The target was the DUF1311 domain-containing protein from Phyllobacterium salinisoli.

Target sequence: MMRNATVAGLLFLGVMPALAETNNFDCNNALTQAEMDSCASQAYEAADAELNKVYKQVVAAMQAKDKAGPQANGDSGSALEALRQAQRAWISYRDRQCELAGLEARGGTMEPMLVSSCLARLTRSRTKQLKQILLSSER

Starting nanobody, numbered sequentially along the chain: EVQLVESGGGQVETGGSLRLSCQASGSTSDIEFMAWFRQRPGKEREFVATIMIGSGGATYGSSVKGRFTISRDNAKSTVYLQMNSLKPEDTAVYYCYADLEDDVSWGQGTQVTVSS

All structures here were predicted, and every binding outcome was computed from their interfaces rather than measured.

## Variant 1: CDR3 position 103

The substitution p.Asp103Gln left predicted binding unchanged. The binder's Asp103 only grazed target Arg121, and glutamine did the same, so the negative charge here seemed to contribute little. The neighbouring binder residue, Asp102, lost its salt bridge to target Lys128 at no evident cost. The starting sequence remained the best design so far.

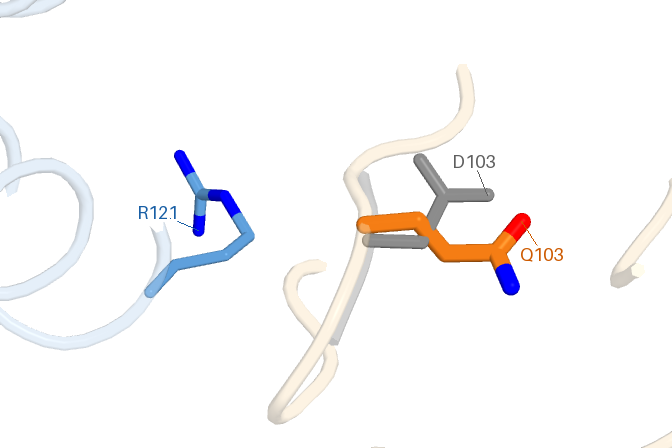
The p.Asp103Gln substitution beside target Arg121, with the old side chain in gray, the new one in orange and the target residue in blue. Here and below, any dashes link polar atoms that lie close in one sampled model; the text goes by what most predictions agree on, which may be fewer bonds.

## Variant 2: CDR2 positions 55 and 59

With p.Ser55Asp/p.Thr59Leu, predicted binding was greatly reduced, and the pair was dropped. In the starting binder, Ser55 lay against target Asn29 and hydrogen-bonded to the backbone of target Ala30. The binder's Thr59 hydrogen-bonded to target Gln33 and rested on both that residue and Met36.

The variant could not be placed reliably on the target, so there were no new contacts to inspect. A charged aspartate cannot donate a hydrogen bond as a serine hydroxyl can, which may have mattered, but the effects of the two substitutions could not be separated.

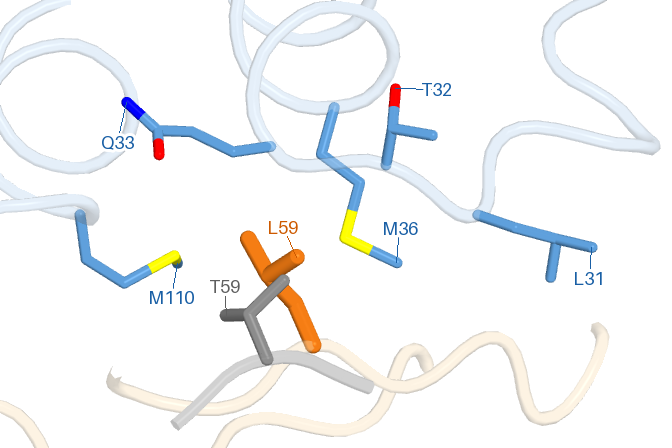
The p.Thr59Leu substitution with target Leu31, Thr32, Gln33, Met36 and Met110.

## Variant 3: CDR3 position 101

The charge reversal p.Glu101Lys improved predicted binding and gave a new best design so far. The binder's Glu101 had leaned on target Arg124 and hydrogen-bonded to it through the binder backbone. Lysine kept that bond, which needs no particular side chain, but lost the packing. These contacts did not explain the gain, and charge alone would have favored glutamate beside an arginine.

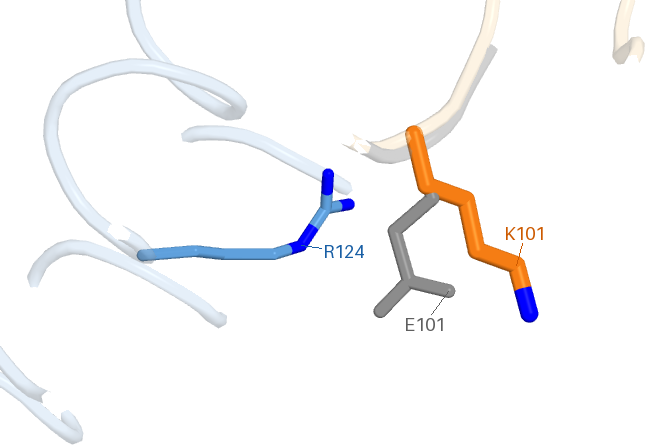
The p.Glu101Lys substitution next to target Arg124.

## Variant 4: CDR3 position 99

The p.Asp99Thr variant scored below the best design so far and was set aside. The binder's Asp99 had made a hydrogen bond to Ser117 and a salt bridge to Arg121, about a turn apart on a target helix. Threonine made only glancing contact with either. Its neutral, branched side chain was probably a poor stand-in for a carboxylate that could accept a hydrogen bond and pair with a positive charge at once.

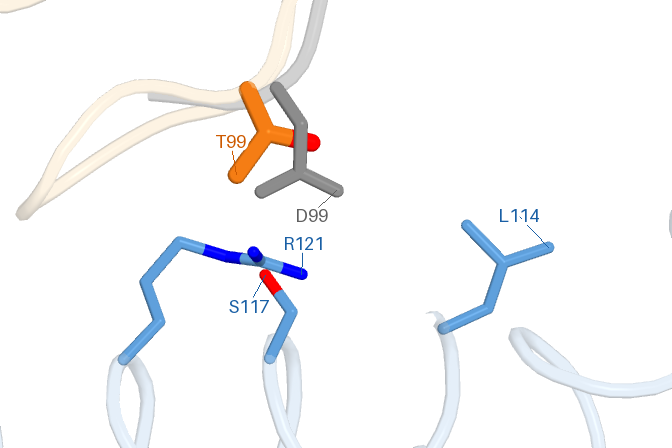
The p.Asp99Thr substitution with target Leu114, Ser117 and Arg121.

## Variant 5: CDR3 positions 101 and 103

Together, p.Lys101Glu/p.Asp103Phe were predicted to diminish binding, so the binder kept Lys101 and Asp103. The restored glutamate held the backbone hydrogen bond to target Arg124, packed against it and even formed a salt bridge with it. Phenylalanine at binder position 103 hardly engaged target Arg121, like the aspartate before it.

The loss agreed with the earlier preference for lysine over glutamate, although a poorly buried aromatic ring could also have contributed. Either way, an added salt bridge did not guarantee a better prediction.

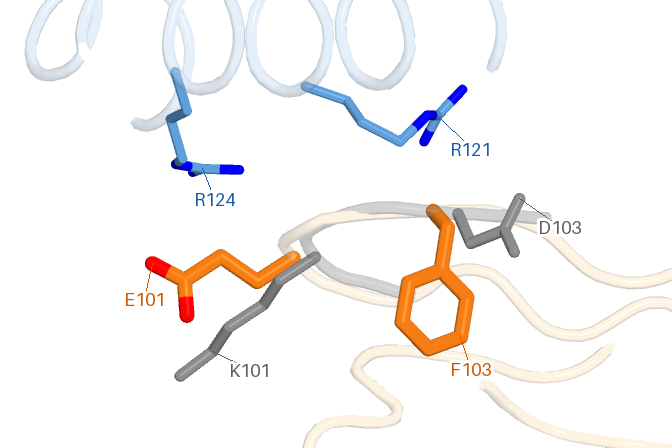
The p.Lys101Glu/p.Asp103Phe substitutions near target Arg121 and Arg124.

## Variant 6: CDR3 position 99

Introducing p.Asp99Tyr was predicted to destabilize the complex severely, and the aspartate stayed. The substitution removed the binder carboxylate that had linked target Ser117 and Arg121, and no dependable binding arrangement emerged. The large ring may have been hard to accommodate against the helix. Since the much smaller threonine had also fared poorly, loss of the aspartate's polar interactions was the likely common cause.

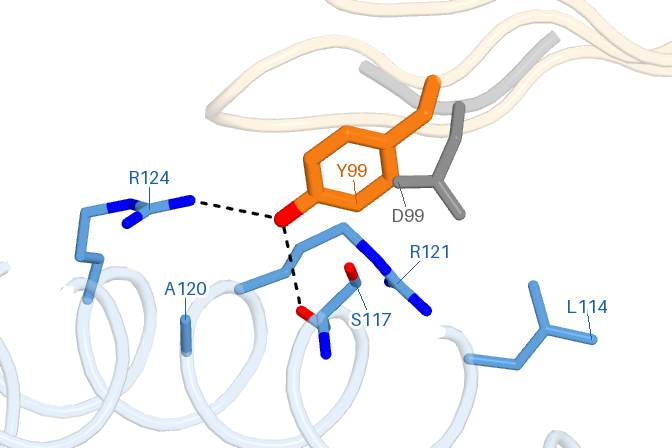
The p.Asp99Tyr substitution with target Leu114, Ser117, Ala120, Arg121 and Arg124.

## Variant 7: CDR1 position 33

The p.Phe33Ile variant scored far below the best design so far and was discarded. The binder's Phe33 had covered a hydrophobic patch formed by target Met110, Met113 and Leu114. With isoleucine, the nanobody's position on the target became uncertain. Hydrophobicity alone was apparently insufficient, perhaps because a short, branched side chain could not span the patch as a broad, flat ring did.

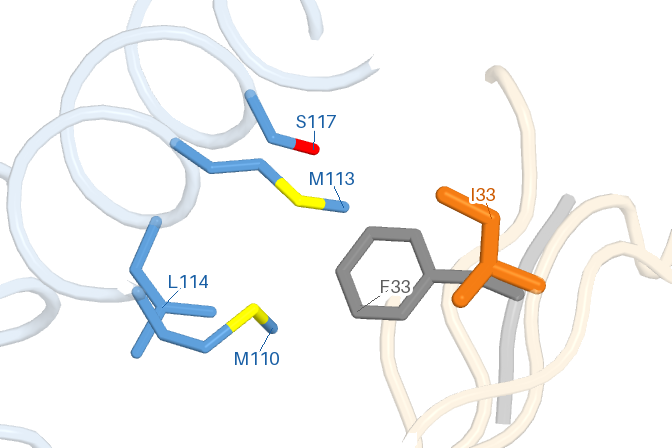
The p.Phe33Ile substitution with target Met110, Met113, Leu114 and Ser117.

## Variant 8: CDR2 position 59

The substitution p.Thr59Phe was predicted to boost binding and was carried forward alongside Lys101. Phenylalanine gave up threonine's hydrogen bond to target Gln33 but still lay against Gln33 and Met36, and it reached further to target Thr109, Met110 and Met113. Elsewhere, binder Phe33 gained contact with target Ser117, and binder Ser55 settled against target Ala30.

The ring probably helped by bridging methionines from separate helical stretches of the target. Their flexible, nonpolar side chains fit well around aromatic rings, and that packing seemed to outweigh the lost hydrogen bond.

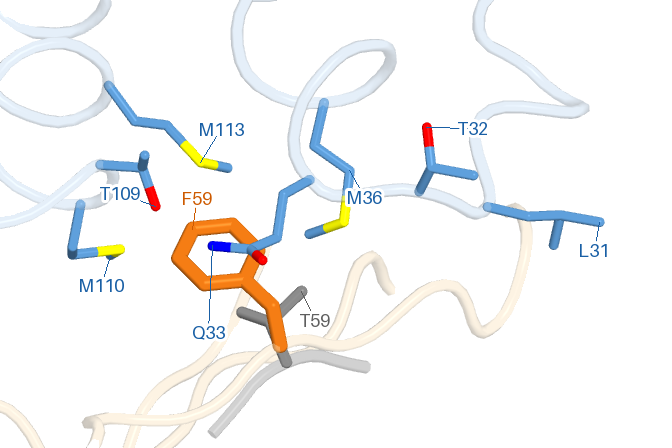
The p.Thr59Phe substitution among target residues including Gln33, Met36, Thr109, Met110 and Met113.

## Variant 9: CDR2 position 57

Predicted binding was sharply reduced by p.Gly57Asn, which was not kept. The binder's Gly57 had only brushed target Ala30, Leu31 and Met36. Asparagine made a hydrogen bond to the backbone of target Ala30, but binder Ser55 lost its own bond to that backbone and its contact with target Asn29. Binder Phe59 picked up target Thr32, while binder Phe33 lost target Ser117. The added side chain appeared to displace an existing interaction and disturb the fit beyond its own loop.

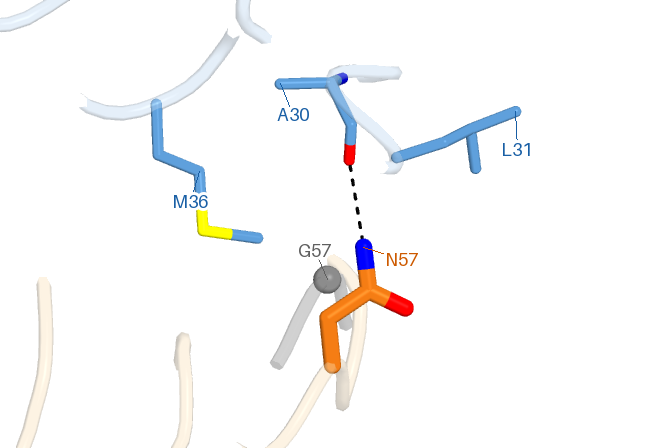
The p.Gly57Asn substitution beside target Ala30, Leu31 and Met36.

## Variant 10: CDR2 position 58

The p.Ala58Ser variant scored about level with the best design so far, and alanine was retained. Both side chains sat at the fringe of the interface, in marginal contact with target Leu31 and Met36. The added hydroxyl found no hydrogen-bonding partner on the target, which probably explained its lack of effect.

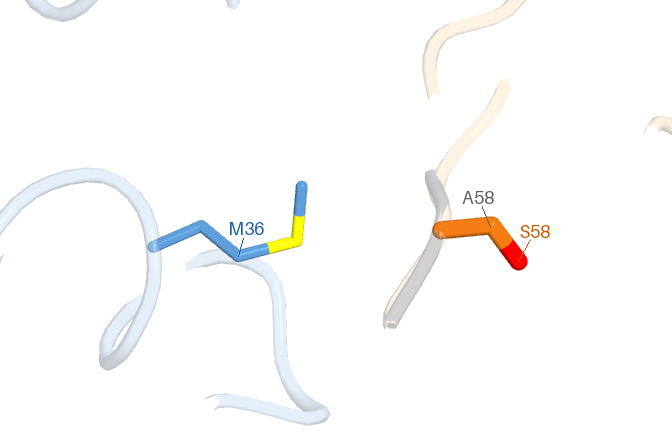
The p.Ala58Ser substitution near target Met36.

## Variant 11: CDR2 position 57

The substitution p.Gly57Ala was predicted to diminish binding greatly, so glycine stayed. The new methyl group pressed on target Leu31, but the binder lost packing elsewhere: Phe33 with target Ser117, Ser55 with target Ala30, and Phe59 with target Met113.

Alanine and asparagine had thus each made a local contact while loosening others. Glycine may have allowed a close approach to the target loop, or a backbone conformation that residues with side chains adopt less readily.

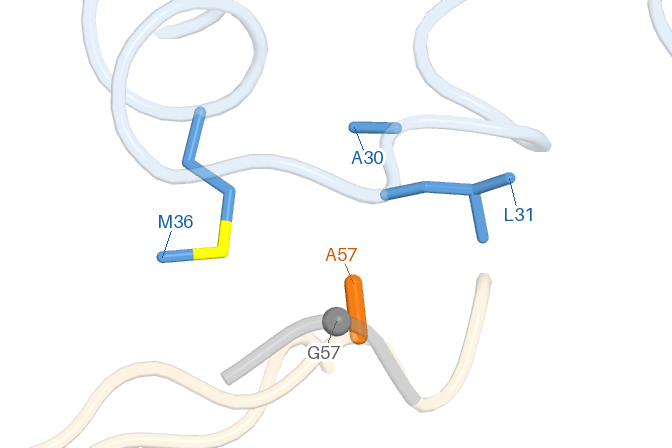
The p.Gly57Ala substitution beside target Ala30, Leu31 and Met36.

## Variant 12: CDR3 position 102

Predicted binding was essentially unchanged by p.Asp102Glu, and it was not adopted. The longer acid preserved the salt bridge to target Lys128 and also lay against that residue. Binder Val104 gained contact with target Arg121, and binder Lys101 no longer held its positive charge close to target Arg124. These adjustments looked favorable but brought no clear net benefit.

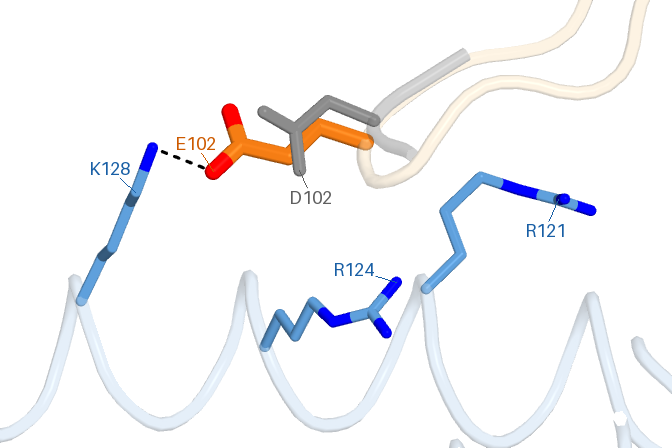
The p.Asp102Glu substitution with target Arg121, Arg124 and Lys128.

## Variant 13: CDR2 position 54 and CDR3 position 102

The pair p.Gly54Lys/p.Asp102Tyr was predicted to stabilize the complex, and both substitutions entered the best design so far. Binder position 54 only skimmed target Asn28, whether it held glycine or lysine. Tyrosine at binder position 102 exchanged the salt bridge to target Lys128 for packing across target Arg124, Ser125 and Lys128. An aromatic ring can lie along the long side chains of arginine and lysine, so this was a plausible source of the gain, but neither substitution was tested alone.

Binder Val104 again met target Arg121, and the close approach of like charges between binder Lys101 and target Arg124 disappeared. Both shifts had also accompanied p.Asp102Glu, so they were unlikely to be the whole explanation.

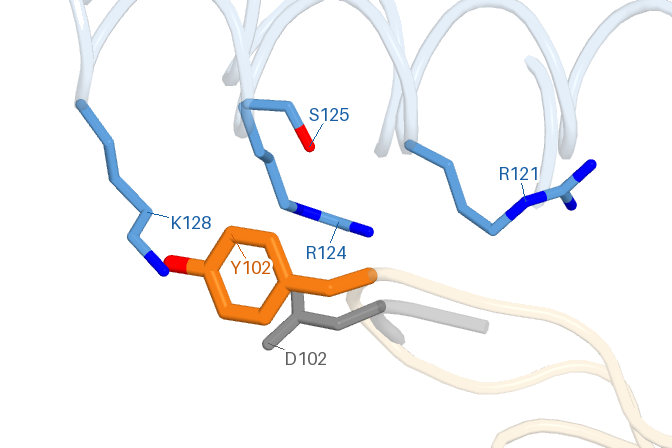
The p.Asp102Tyr substitution with target Arg121, Arg124, Ser125 and Lys128.

## Variant 14: CDR1 position 30 and CDR3 position 101

With p.Asp30Glu/p.Lys101Arg, predicted binding was unchanged, and neither substitution was kept. Binder position 30 made no consistent contact with the target as either acid. At binder position 101, lysine by now both lay against target Arg124 and made the backbone hydrogen bond to it. Arginine preserved these interactions while bringing its positive charge near that of Arg124, with no apparent net penalty.

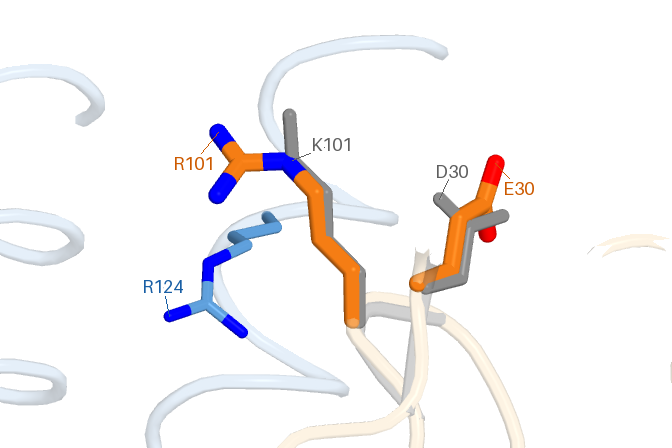
The p.Asp30Glu/p.Lys101Arg substitutions, shown with target Arg124.

## Variant 15: CDR3 positions 101 and 104

The p.Lys101Arg/p.Val104Ile variant scored on a par with the best design so far and did not replace it. Arginine again maintained lysine's backbone bond and packing with target Arg124, despite the nearby like charge. Isoleucine at binder position 104 rested on target Arg121 as valine had, and its extra carbon reached no new partner.

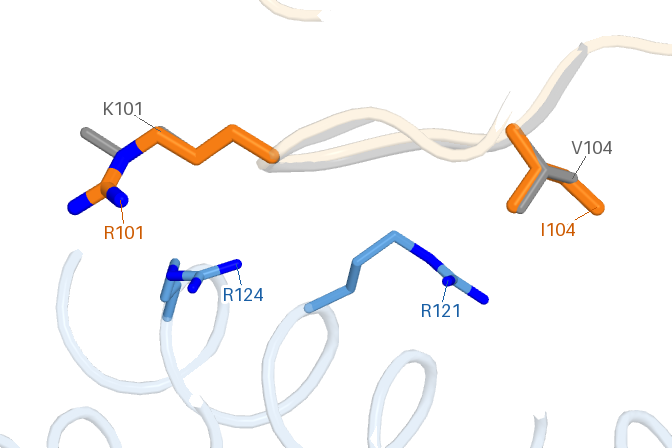
The p.Lys101Arg/p.Val104Ile substitutions with target Arg121 and Arg124.

## Variant 16: CDR2 position 50

The substitution p.Thr50Ser reduced predicted binding, and threonine was retained. Serine still contacted target Met110, as threonine had, but binder Phe33 lost its packing with target Ser117 and binder Phe59 lost that with target Met113. Threonine's methyl group may have helped seat these rings against the target helix.

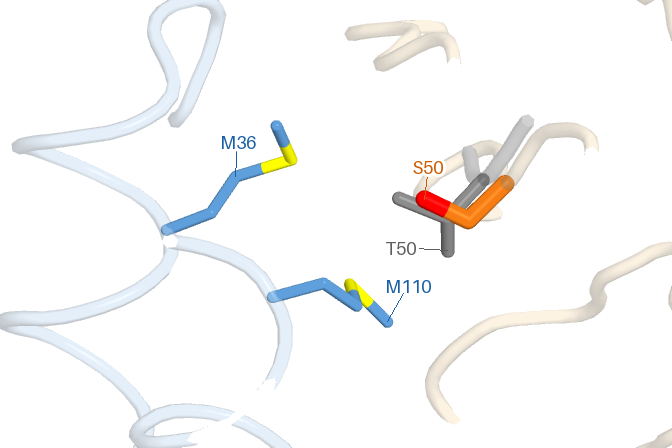
The p.Thr50Ser substitution near target Met36 and Met110.

## Variant 17: CDR3 position 101

On its own, p.Lys101Arg left predicted binding unchanged, so lysine stayed. The backbone hydrogen bond and packing with target Arg124 persisted, again with the positive charges close together. As the paired variants had suggested, lysine and arginine appeared interchangeable at this binder position.

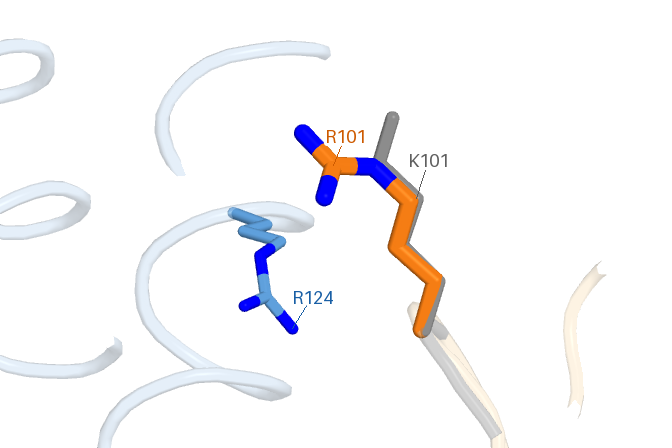
The p.Lys101Arg substitution next to target Arg124.

## The final design and the target's preferences

The best design overall was variant 13, which carried p.Gly54Lys/p.Thr59Phe/p.Glu101Lys/p.Asp102Tyr relative to the start. Its predicted binding was greatly improved over that of the starting nanobody, and its interface was modelled with confidence.

Final sequence: EVQLVESGGGQVETGGSLRLSCQASGSTSDIEFMAWFRQRPGKEREFVATIMIKSGGAFYGSSVKGRFTISRDNAKSTVYLQMNSLKPEDTAVYYCYADLKYDVSWGQGTQVTVSS

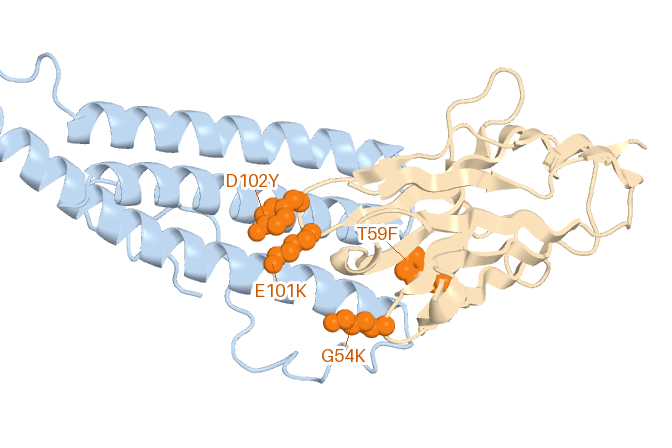
The whole final complex, with the target in pale blue, the binder in pale orange and the side chains that differ from the start as orange spheres.

The predictions favored aromatic coverage of the target's hydrophobic surface at Met36, Met110, Met113 and Leu114. Phenylalanines at binder positions 33 and 59 supplied it, apparently supported by Thr50. The binder's Phe47, Met52 and Tyr97 also lay on this surface, while its Phe37, Trp106 and Arg45 met target Glu104 and its Glu44 paired with target Arg106, although none of these was varied.

Along the target's basic helical stretch, the predictions favored aspartate at binder position 99, facing target Ser117 and Arg121, and lysine or arginine over glutamate at binder position 101. Tyrosine at binder position 102 was favored in combination with Lys54. Beside the target loop from Asn28 to Leu31, the preferred binder kept glycine at 57, with Ser55 hydrogen-bonded to the target backbone. The modest changes tried at binder positions 30, 58 and 104, and glutamine at 103, made little difference.

The binder changes to avoid, by these predictions, were adding a side chain at 57, replacing the ring at 33 with isoleucine, removing the carboxylate at 99, trimming Thr50 to serine, and combining Asp55 with Leu59. Broader packing that preserved the existing fit tended to be favored, whereas a new hydrogen bond or salt bridge was no assurance of improved predicted binding.